The target is a bacterial plasmid stabilization system protein.

Target sequence: MAYKIIISPIAIQNIDNAVAYYTEEVNKKVAFDFLNDYKKTYKDLQKNPFYPFHDNNYRYLPFKKFPFIAFFLVDESSKTVFLNAVFNSHQNPDKIEKL

Starting nanobody, numbered sequentially rather than by an antibody scheme: EVQLVESGGGLVQPGGSLRLSCAASGRRSIPLSMAWYRQAPGKGRELVAGIIGKSATKYADSVKGRFTISRDNAKNTLYLQMNSLRPEDTAVYYCAADKDNELSFLDEVDEDDLYWGQGTLVTVSS

Predicted complex (target, then binder):
């Protein structure tokens, strides 16, 4: 059975910022390619969210094409994934601690 | 969970302009994506314009250069500025929002994946 995905306000803002960056600094096609990479990550989490932990806090799943990582928690009892952040993989790790 | 209320429709002459608004309520968080669809008499519902986040926009070819989608996240409101209106733009215009932030309008539309407003009629006639 598929997991339900609940996306935090922080993660929504992370995705919006990435979309704005690619739209303005690269082009519209790359922004939509990023969004398709997000959709693939979303669907992977729905199928099987039990990816490794990062420093025993959040689980993480890197995007396939873009240098972004989904950080999330899984509640098995409700079959729900809480997608808490989508960070650029080159960002300062201190951002993860503030989740 | 989300209520969408469209406004701004009406009767306008060819070459005229209208601005549609869609107020979203029922949740504090803004959906990642929102869109405008339209349905002309005897036709299916078609995408007019979509917006993801604040800046990633997509338009139907028939409206490109004439219509502009935008949103005001502080007011939780979606807009459609319609310029150079033509009789073939006559339709009921619907506001839609992504239920689960899955970005459903990037694919073929499944009406069950979106929240829908009740629609606002735009008539373009001499």
């Amino acid at each position: 059975m598929a997991y339900k995905i609940i996306i935090s306000p922080i993660a929504i803002q992370n995705i919006d910022n990435a979309v704005a960056y690619y739209t303005e600094e690269v082009n519209k096609k790359v922004a939509f390619d990023f969004l398709n990479d997000y959709k693939k990550t979303y669907k992977d989490l729905q199928k099987n969210p039990f990816y490794p932990f990062h420093d025993n806090n959040y689980r993480y799943l890197p995007f396939k094409k873009f240098p972004f990582i989904a950080f999330f928690l899984v509640d098995e009892s409700s079959k729900t994934v809480f997608l808490n952040a989508v960070f650029n993989s080159h960002q300062n790790p201190d951002k993860i601690e503030k989740l | 969970e989300v209520q969408l209320v469209e406004s701004g429709g009406g009767l306008v002459q060819p070459g005229g302009s209208l601005r549609l608004s869609c107020a979203a309520s029922g949740r504090r968080s803004i959906p990642l994506s929102m869109a405008w669809y339209r349905q002309a008499p005897g036709k299916g519902r078609e995408l007019v314009a979509g917006i993801i986040g604040k800046s990633a926009t997509k338009y139907a070819d028939s409206v490109k250069g004439r219509f502009t989608i935008s949103r005001d996240n502080a007011k939780n409101t979606l807009y459609l500025q319609m310029n150079s209106l033509r009789p073939e733009d006559t339709a009921v215009y619907y506001c839609a929002a992504d239920k689960d932030n899955e970005l459903s309008f990037l694919d073929e539309v499944d009406e069950d994946d979106l929240y829908w407003g009740q629609g606002t009629l735009v008539t373009v006639s001499s």

All structures and binding outcomes here are computed predictions, not measurements.

How does the binder mutation A56L affect binding?

Prediction: Positively. In CDR2, A56 rests against the target's F32 alone, whereas leucine also reaches V19, K28 and A31. The larger hydrophobic side chain probably fills space on this helical surface that alanine leaves empty. This variant becomes the reference, the best design so far, on which the next mutation is made and judged.

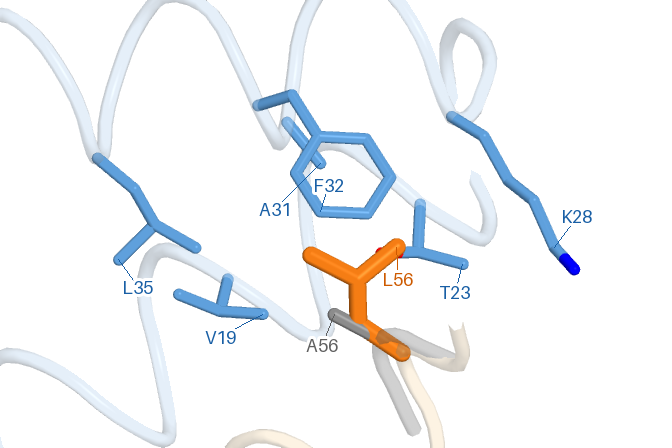
A56L beside target V19, K28, A31 and F32, with the old side chain gray, the new one orange and target residues blue. In every panel, a dashed line is a polar contact in that particular model; some don't hold up in repeat predictions, and the text doesn't count them.

What is the expected outcome of E102P relative to the reference?

Prediction: Binding is likely impaired. In CDR3, E102 makes a backbone hydrogen bond with target K39, lies against Y42 and forms a salt bridge with K43. Proline touches target I7, Y38 and Y42 but gives up both polar links, and binder N101 and L103 lose their contacts with Y38. Its rigid ring may distort the loop.

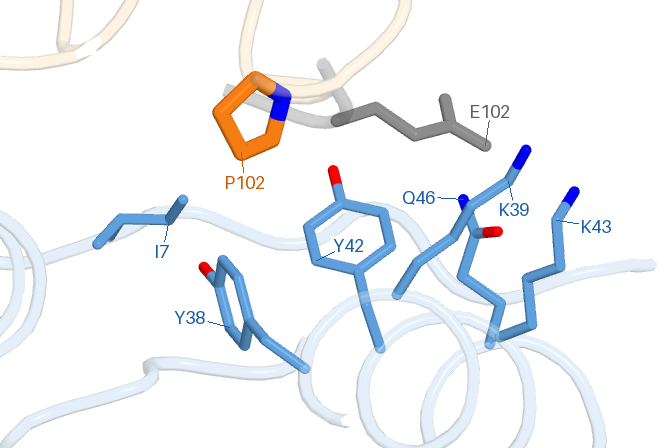
E102P with target I7, Y38, K39, Y42 and K43.

Is L103R a gain, a loss or neutral for binding?

Prediction: A large loss. L103 in CDR3 nestles among target L35, Y38 and K39 and has a backbone hydrogen bond with K39. Arginine finds no lasting contact, and binder E102 also loses its bond to K39. A positive charge seems poorly suited to a hydrophobic patch beside a lysine.

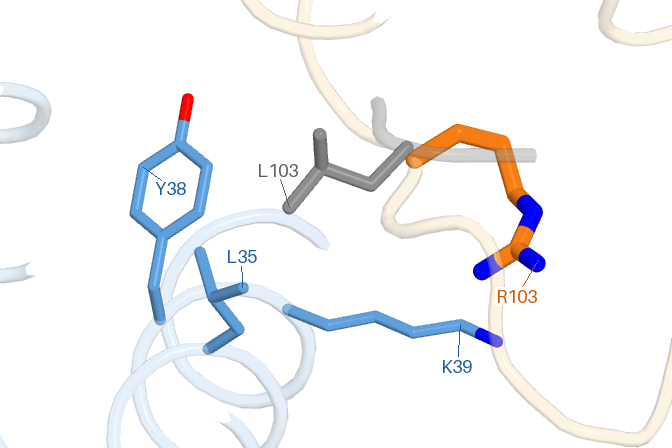
L103R with target L35, Y38 and K39.

Is G53R good or bad news for binding?

Prediction: Bad news, as binding suffers greatly. G53 in CDR2 only grazes target D16. Arginine forms a salt bridge with D16, contacts I15 and hydrogen bonds to the backbone of I12. However, binder L32 loses target I15, binder I52 loses target L35, and binder K54 loses its backbone bond with D16. Making room for arginine apparently costs more than its new contacts return.

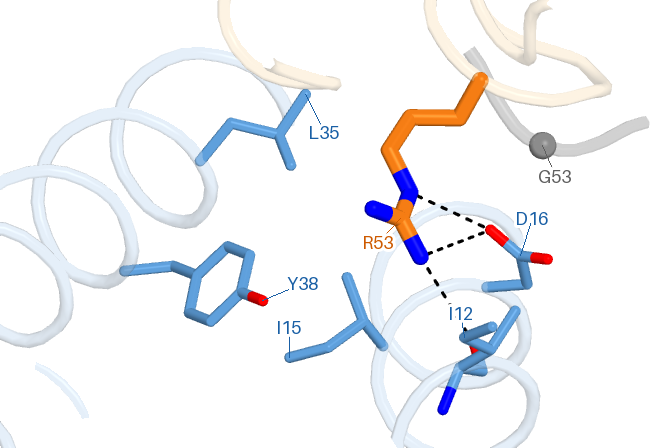
G53R with target I12, I15, D16 and L35.

Would L103Y change how well the binder sticks?

Prediction: Yes, it is expected to hurt. Tyrosine keeps leucine's contact with target L35 and adds F32, but leaves Y38 and K39. Binder E102 and D107 lose their polar links to K39, and binder T57 loses a hydrogen bond to target K28. As arginine also fares poorly, the site may need leucine's size as well as its nonpolar character.

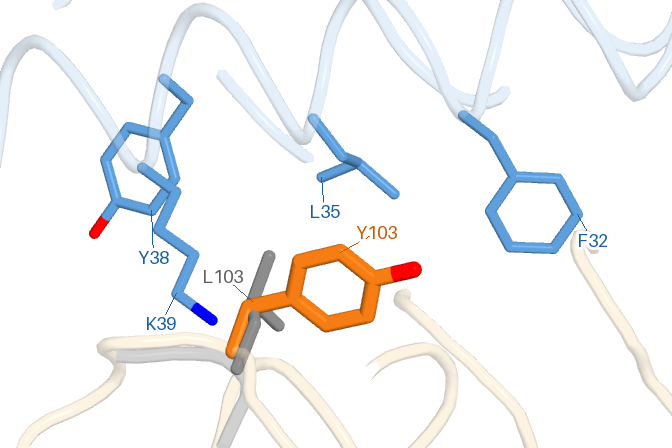
L103Y with target F32, L35, Y38 and K39.

What is the verdict on K54R?

Prediction: Favorable, with better binding. In the reference, this CDR2 lysine makes only a backbone hydrogen bond with target D16. Arginine keeps it, settles against D16 with a salt bridge and hydrogen bonds to N17. Its broad guanidinium group plausibly serves both target residues at once. K54R joins A56L in the reference.

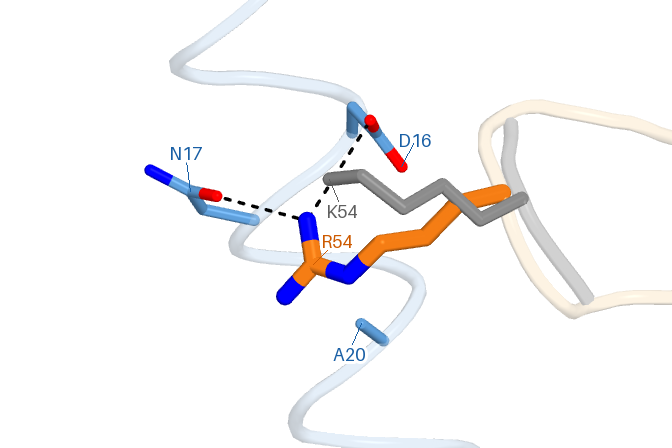
K54R with target D16, N17 and A20.

With R54 in place, how does E102P affect binding?

Prediction: Negatively. Proline keeps the contact with target Y42 and adds Y38, but the backbone bond with K39 disappears. Binder N101 loses its bond to Y38, and binder L103 comes away from target L35 and Y38. New contacts from binder L32, D100 and N101 evidently do not compensate.

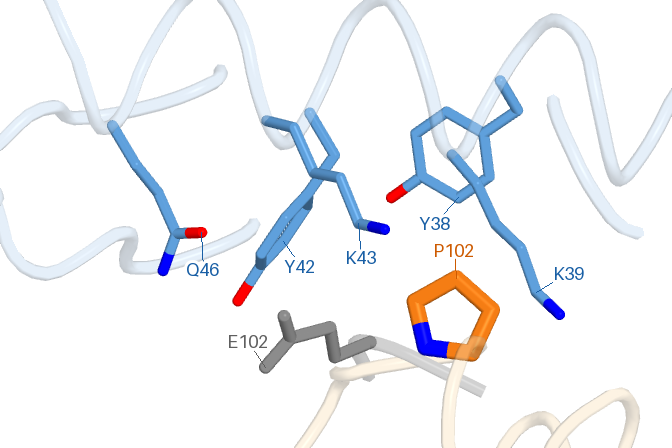
E102P with target Y38, K39 and Y42.

What outcome is expected for D100N against the reference?

Prediction: Binding is likely comparable. Aspartate and asparagine at this CDR3 position both make a backbone hydrogen bond with target Y42. They have similar shapes, so the result suggests that the negative charge contributes little. The reference keeps D100.

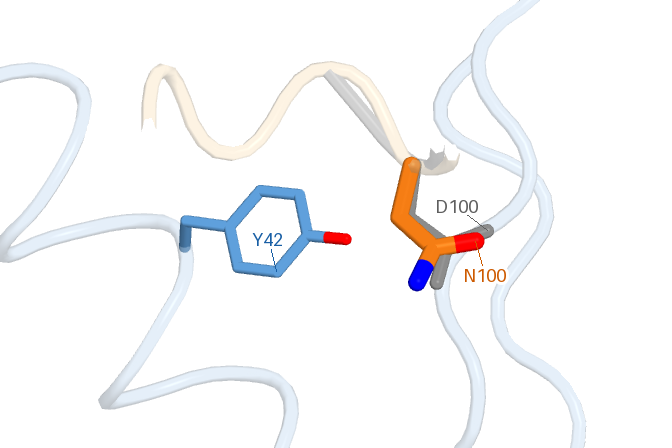
D100N with target Y42.

Does E102Y count as a gain, a loss or neutral?

Prediction: A gain. Tyrosine preserves glutamate's backbone bond with target K39 and extends the packing from Y42 to K39 and K43. An aromatic ring can lie against both another ring and the hydrocarbon stems of lysines, which may explain the benefit. Elsewhere, binder L32 gains target Y38 while binder L106 loses target L35. E102Y is carried forward.

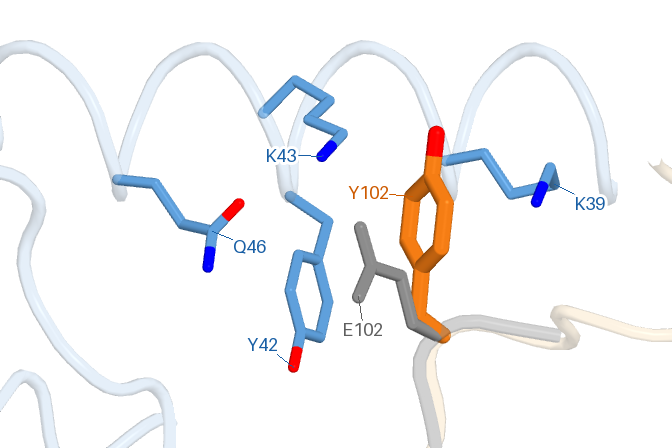
E102Y with target K39, Y42 and K43.

Is L32Q good or bad news for binding?

Prediction: Bad news, with much weaker binding. L32 in CDR1 sits against target I15 and Y38. Glutamine meets I12 instead, and the binder shifts on the target. Binder I52, L56 and K58 gain contacts, but CDR3 loses backbone bonds with target Y42 and K39 and its packing against I7. Leucine's hydrophobic fit may help hold the whole binder in position.

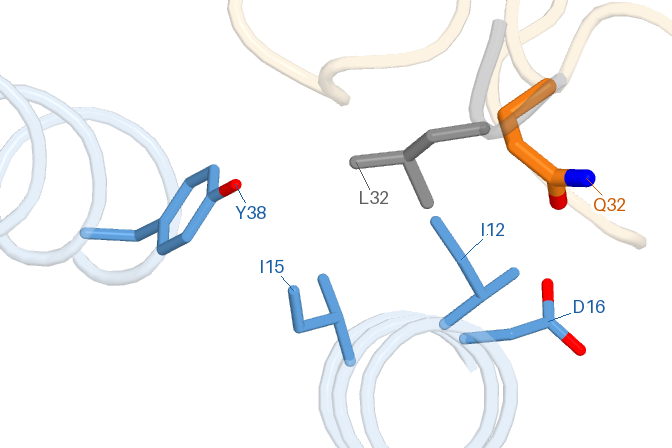
L32Q with target I12, I15 and Y38.

Would I52V change how well the binder sticks?

Prediction: No, it likely has no real effect. Valine is a carbon shorter than isoleucine, yet still reaches target L35 from CDR2, and binder L106 now touches L35 too. Either branched hydrophobic side chain seems adequate. The reference keeps I52.

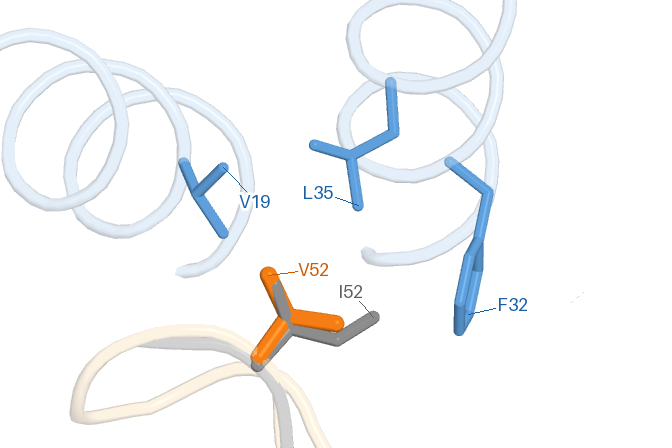
I52V with target V19, F32 and L35.

What is the verdict on Y102Q?

Prediction: Unfavorable, with weaker binding. Glutamine stays against target Y42 but loses tyrosine's packing with K39 and K43, along with the backbone bond to K39. Binder L32 also loses target Y38, although binder I52 and L106 gain contacts. This supports the idea that the ring's broad surface is useful here.

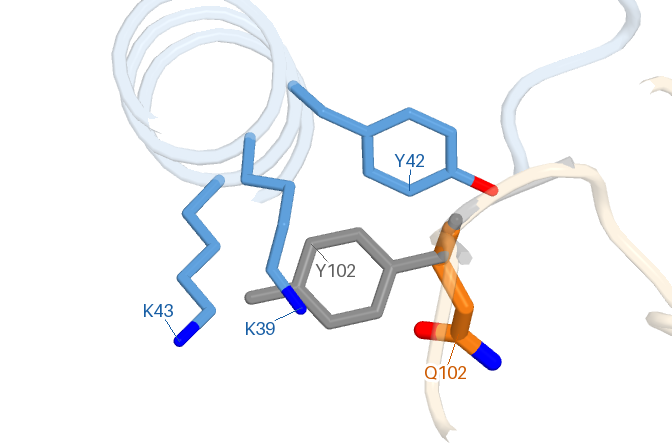
Y102Q with target K39, Y42 and K43.

How does N101V affect binding?

Prediction: Very negatively. N101 in CDR3 touches target I7 and makes a backbone hydrogen bond with Y38, whereas valine holds no stable contact. Its binder neighbors suffer too, as Y102 loses its bond to target K39 and L103 leaves Y38. Valine branches close to the backbone and may not suit the loop's shape.

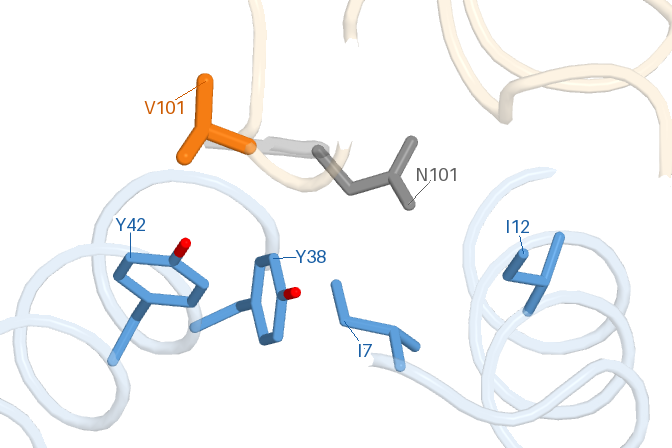
N101V with target I7, I12, Y38 and Y42.

How is L56E expected to compare with the reference?

Prediction: Binding is likely much impaired. Glutamate retains leucine's contacts with target V19, A31 and F32 and gains a hydrogen bond to T23, but leaves K28. Binder T57 loses a hydrogen bond to K28, and binder Y102 its bond to target K39. Despite new contacts elsewhere, placing a charge against this largely hydrophobic patch is probably costly.

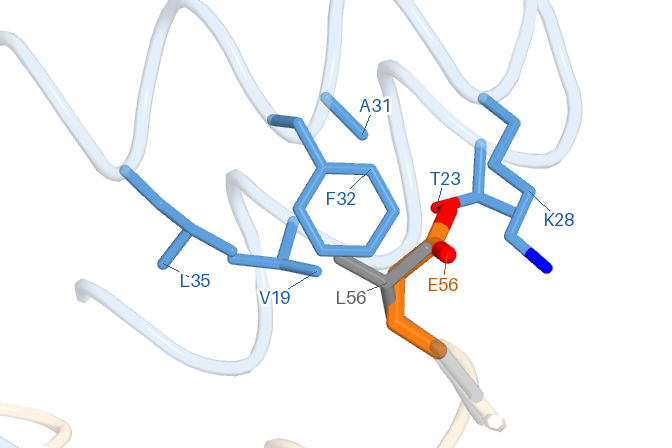
L56E with target V19, T23, K28, A31 and F32.

With Y102 in place, is D100N a gain, a loss or neutral?

Prediction: Neutral. The backbone hydrogen bond with target Y42 again survives the swap. The charge at binder position 100 thus appears dispensable with either glutamate or tyrosine nearby at 102. D100 stays.

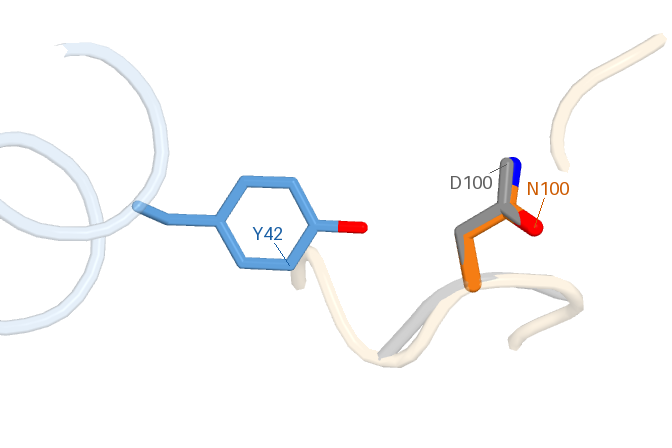
D100N beside target Y42.

Is T57Q good or bad news for binding?

Prediction: Neither, as binding is about the same. T57 in CDR2 hydrogen bonds with target K28, including through the backbone, while glutamine only brushes K28 and F32. The contacts do not explain why losing these bonds costs so little. The reference keeps T57.

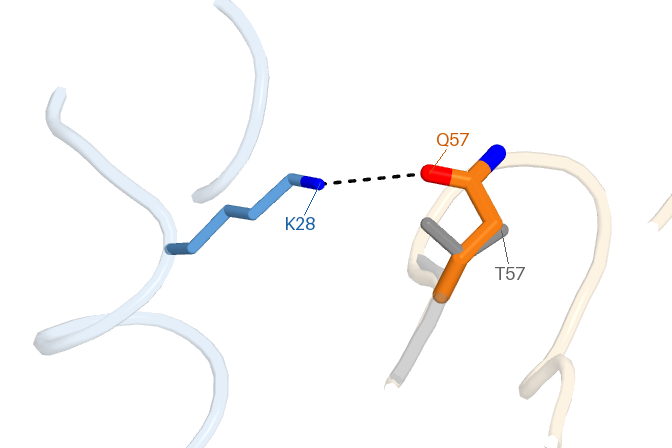
T57Q with target K28.

Would N101M change how well the binder sticks?

Prediction: Yes, it is expected to hurt badly. Methionine keeps the contact with target I7 and adds I12, but lacks asparagine's backbone bond with Y38. Binder L32 loses Y38, and binder Y102 loses its bond to target K39. Valine causes these same losses, suggesting that asparagine's hydrogen bonding organizes this region in a way that hydrophobic contact cannot replace.

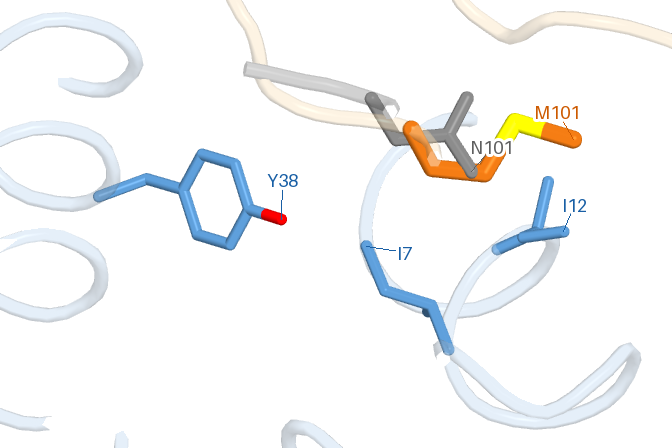
N101M with target I7, I12 and Y38.

What is the verdict on I30L?

Prediction: Neutral, with binding essentially unchanged. Isoleucine and leucine at this CDR1 position both make only glancing contact with target I12. Exchanging similar side chains at the edge of the interface probably alters little. I30 stays.

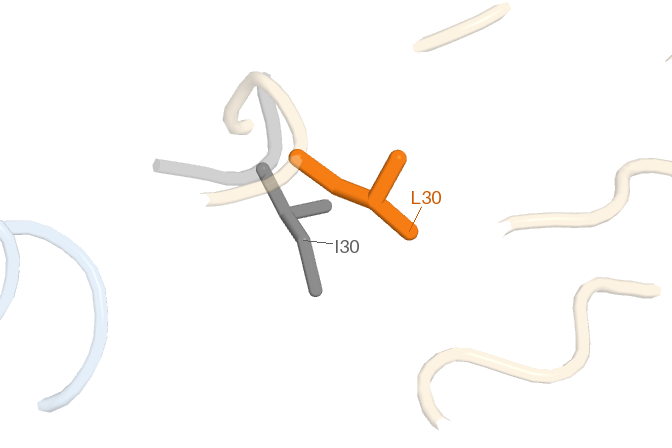
I30L, with no target residue near enough to be drawn.

How does L32D affect binding?

Prediction: Very negatively. Aspartate gives up leucine's contacts with target I15 and Y38 and scarcely reaches I12. As with glutamine, new contacts appear elsewhere, but CDR3 loses its packing against target I7 and backbone bonds with Y42 and K39. Since neutral and charged replacements both fare poorly, the missing hydrophobic side chain is the likely common cause.

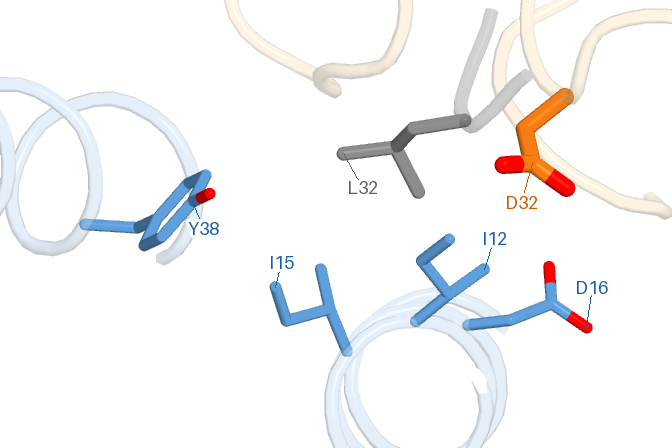
L32D with target I12, I15, D16 and Y38.

The best design overall carries A56L, K54R and E102Y. It is predicted to bind far better than the starting nanobody, and its interface is modelled with confidence.

Final sequence: EVQLVESGGGLVQPGGSLRLSCAASGRRSIPLSMAWYRQAPGKGRELVAGIIGRSLTKYADSVKGRFTISRDNAKNTLYLQMNSLRPEDTAVYYCAADKDNYLSFLDEVDEDDLYWGQGTLVTVSS

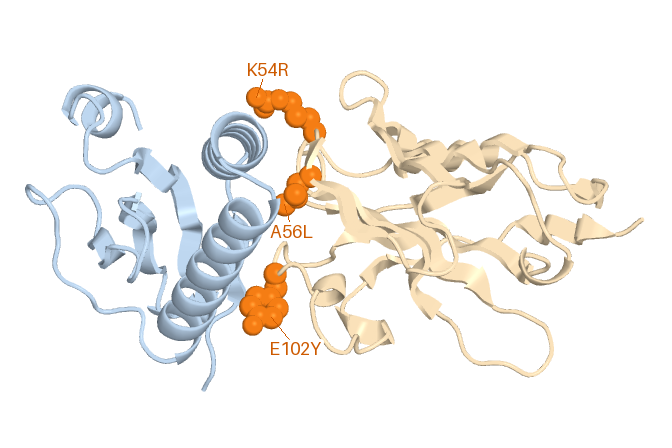
The whole final complex, with the target pale blue, the binder pale orange and the side chains that differ from the start as orange spheres.

Against this target, the predictions favor leucines on the hydrophobic faces of the helices: binder L32 against target I15 and Y38, binder L56 against target V19, A31 and F32, and binder L103 against target L35 and Y38. They also favor arginine at binder position 54 to engage target D16 and N17, tyrosine at 102 to cover target K39, Y42 and K43, and asparagine at 101 to keep the hydrogen bond with target Y38. Binder positions 30, 52, 57 and 100 tolerate the modest swaps tried, without benefit.

In the binder, the predictions argue against polar side chains at 32, a negative charge at 56, bulkier residues at 103, hydrophobic replacements at 101, proline or glutamine at 102, and arginine in place of G53. Most of the variants predicted to be weaker lose the backbone hydrogen bond between binder position 102 and target K39, often while gaining contacts elsewhere. The favored mutations extend a residue's reach while keeping the contacts it already makes.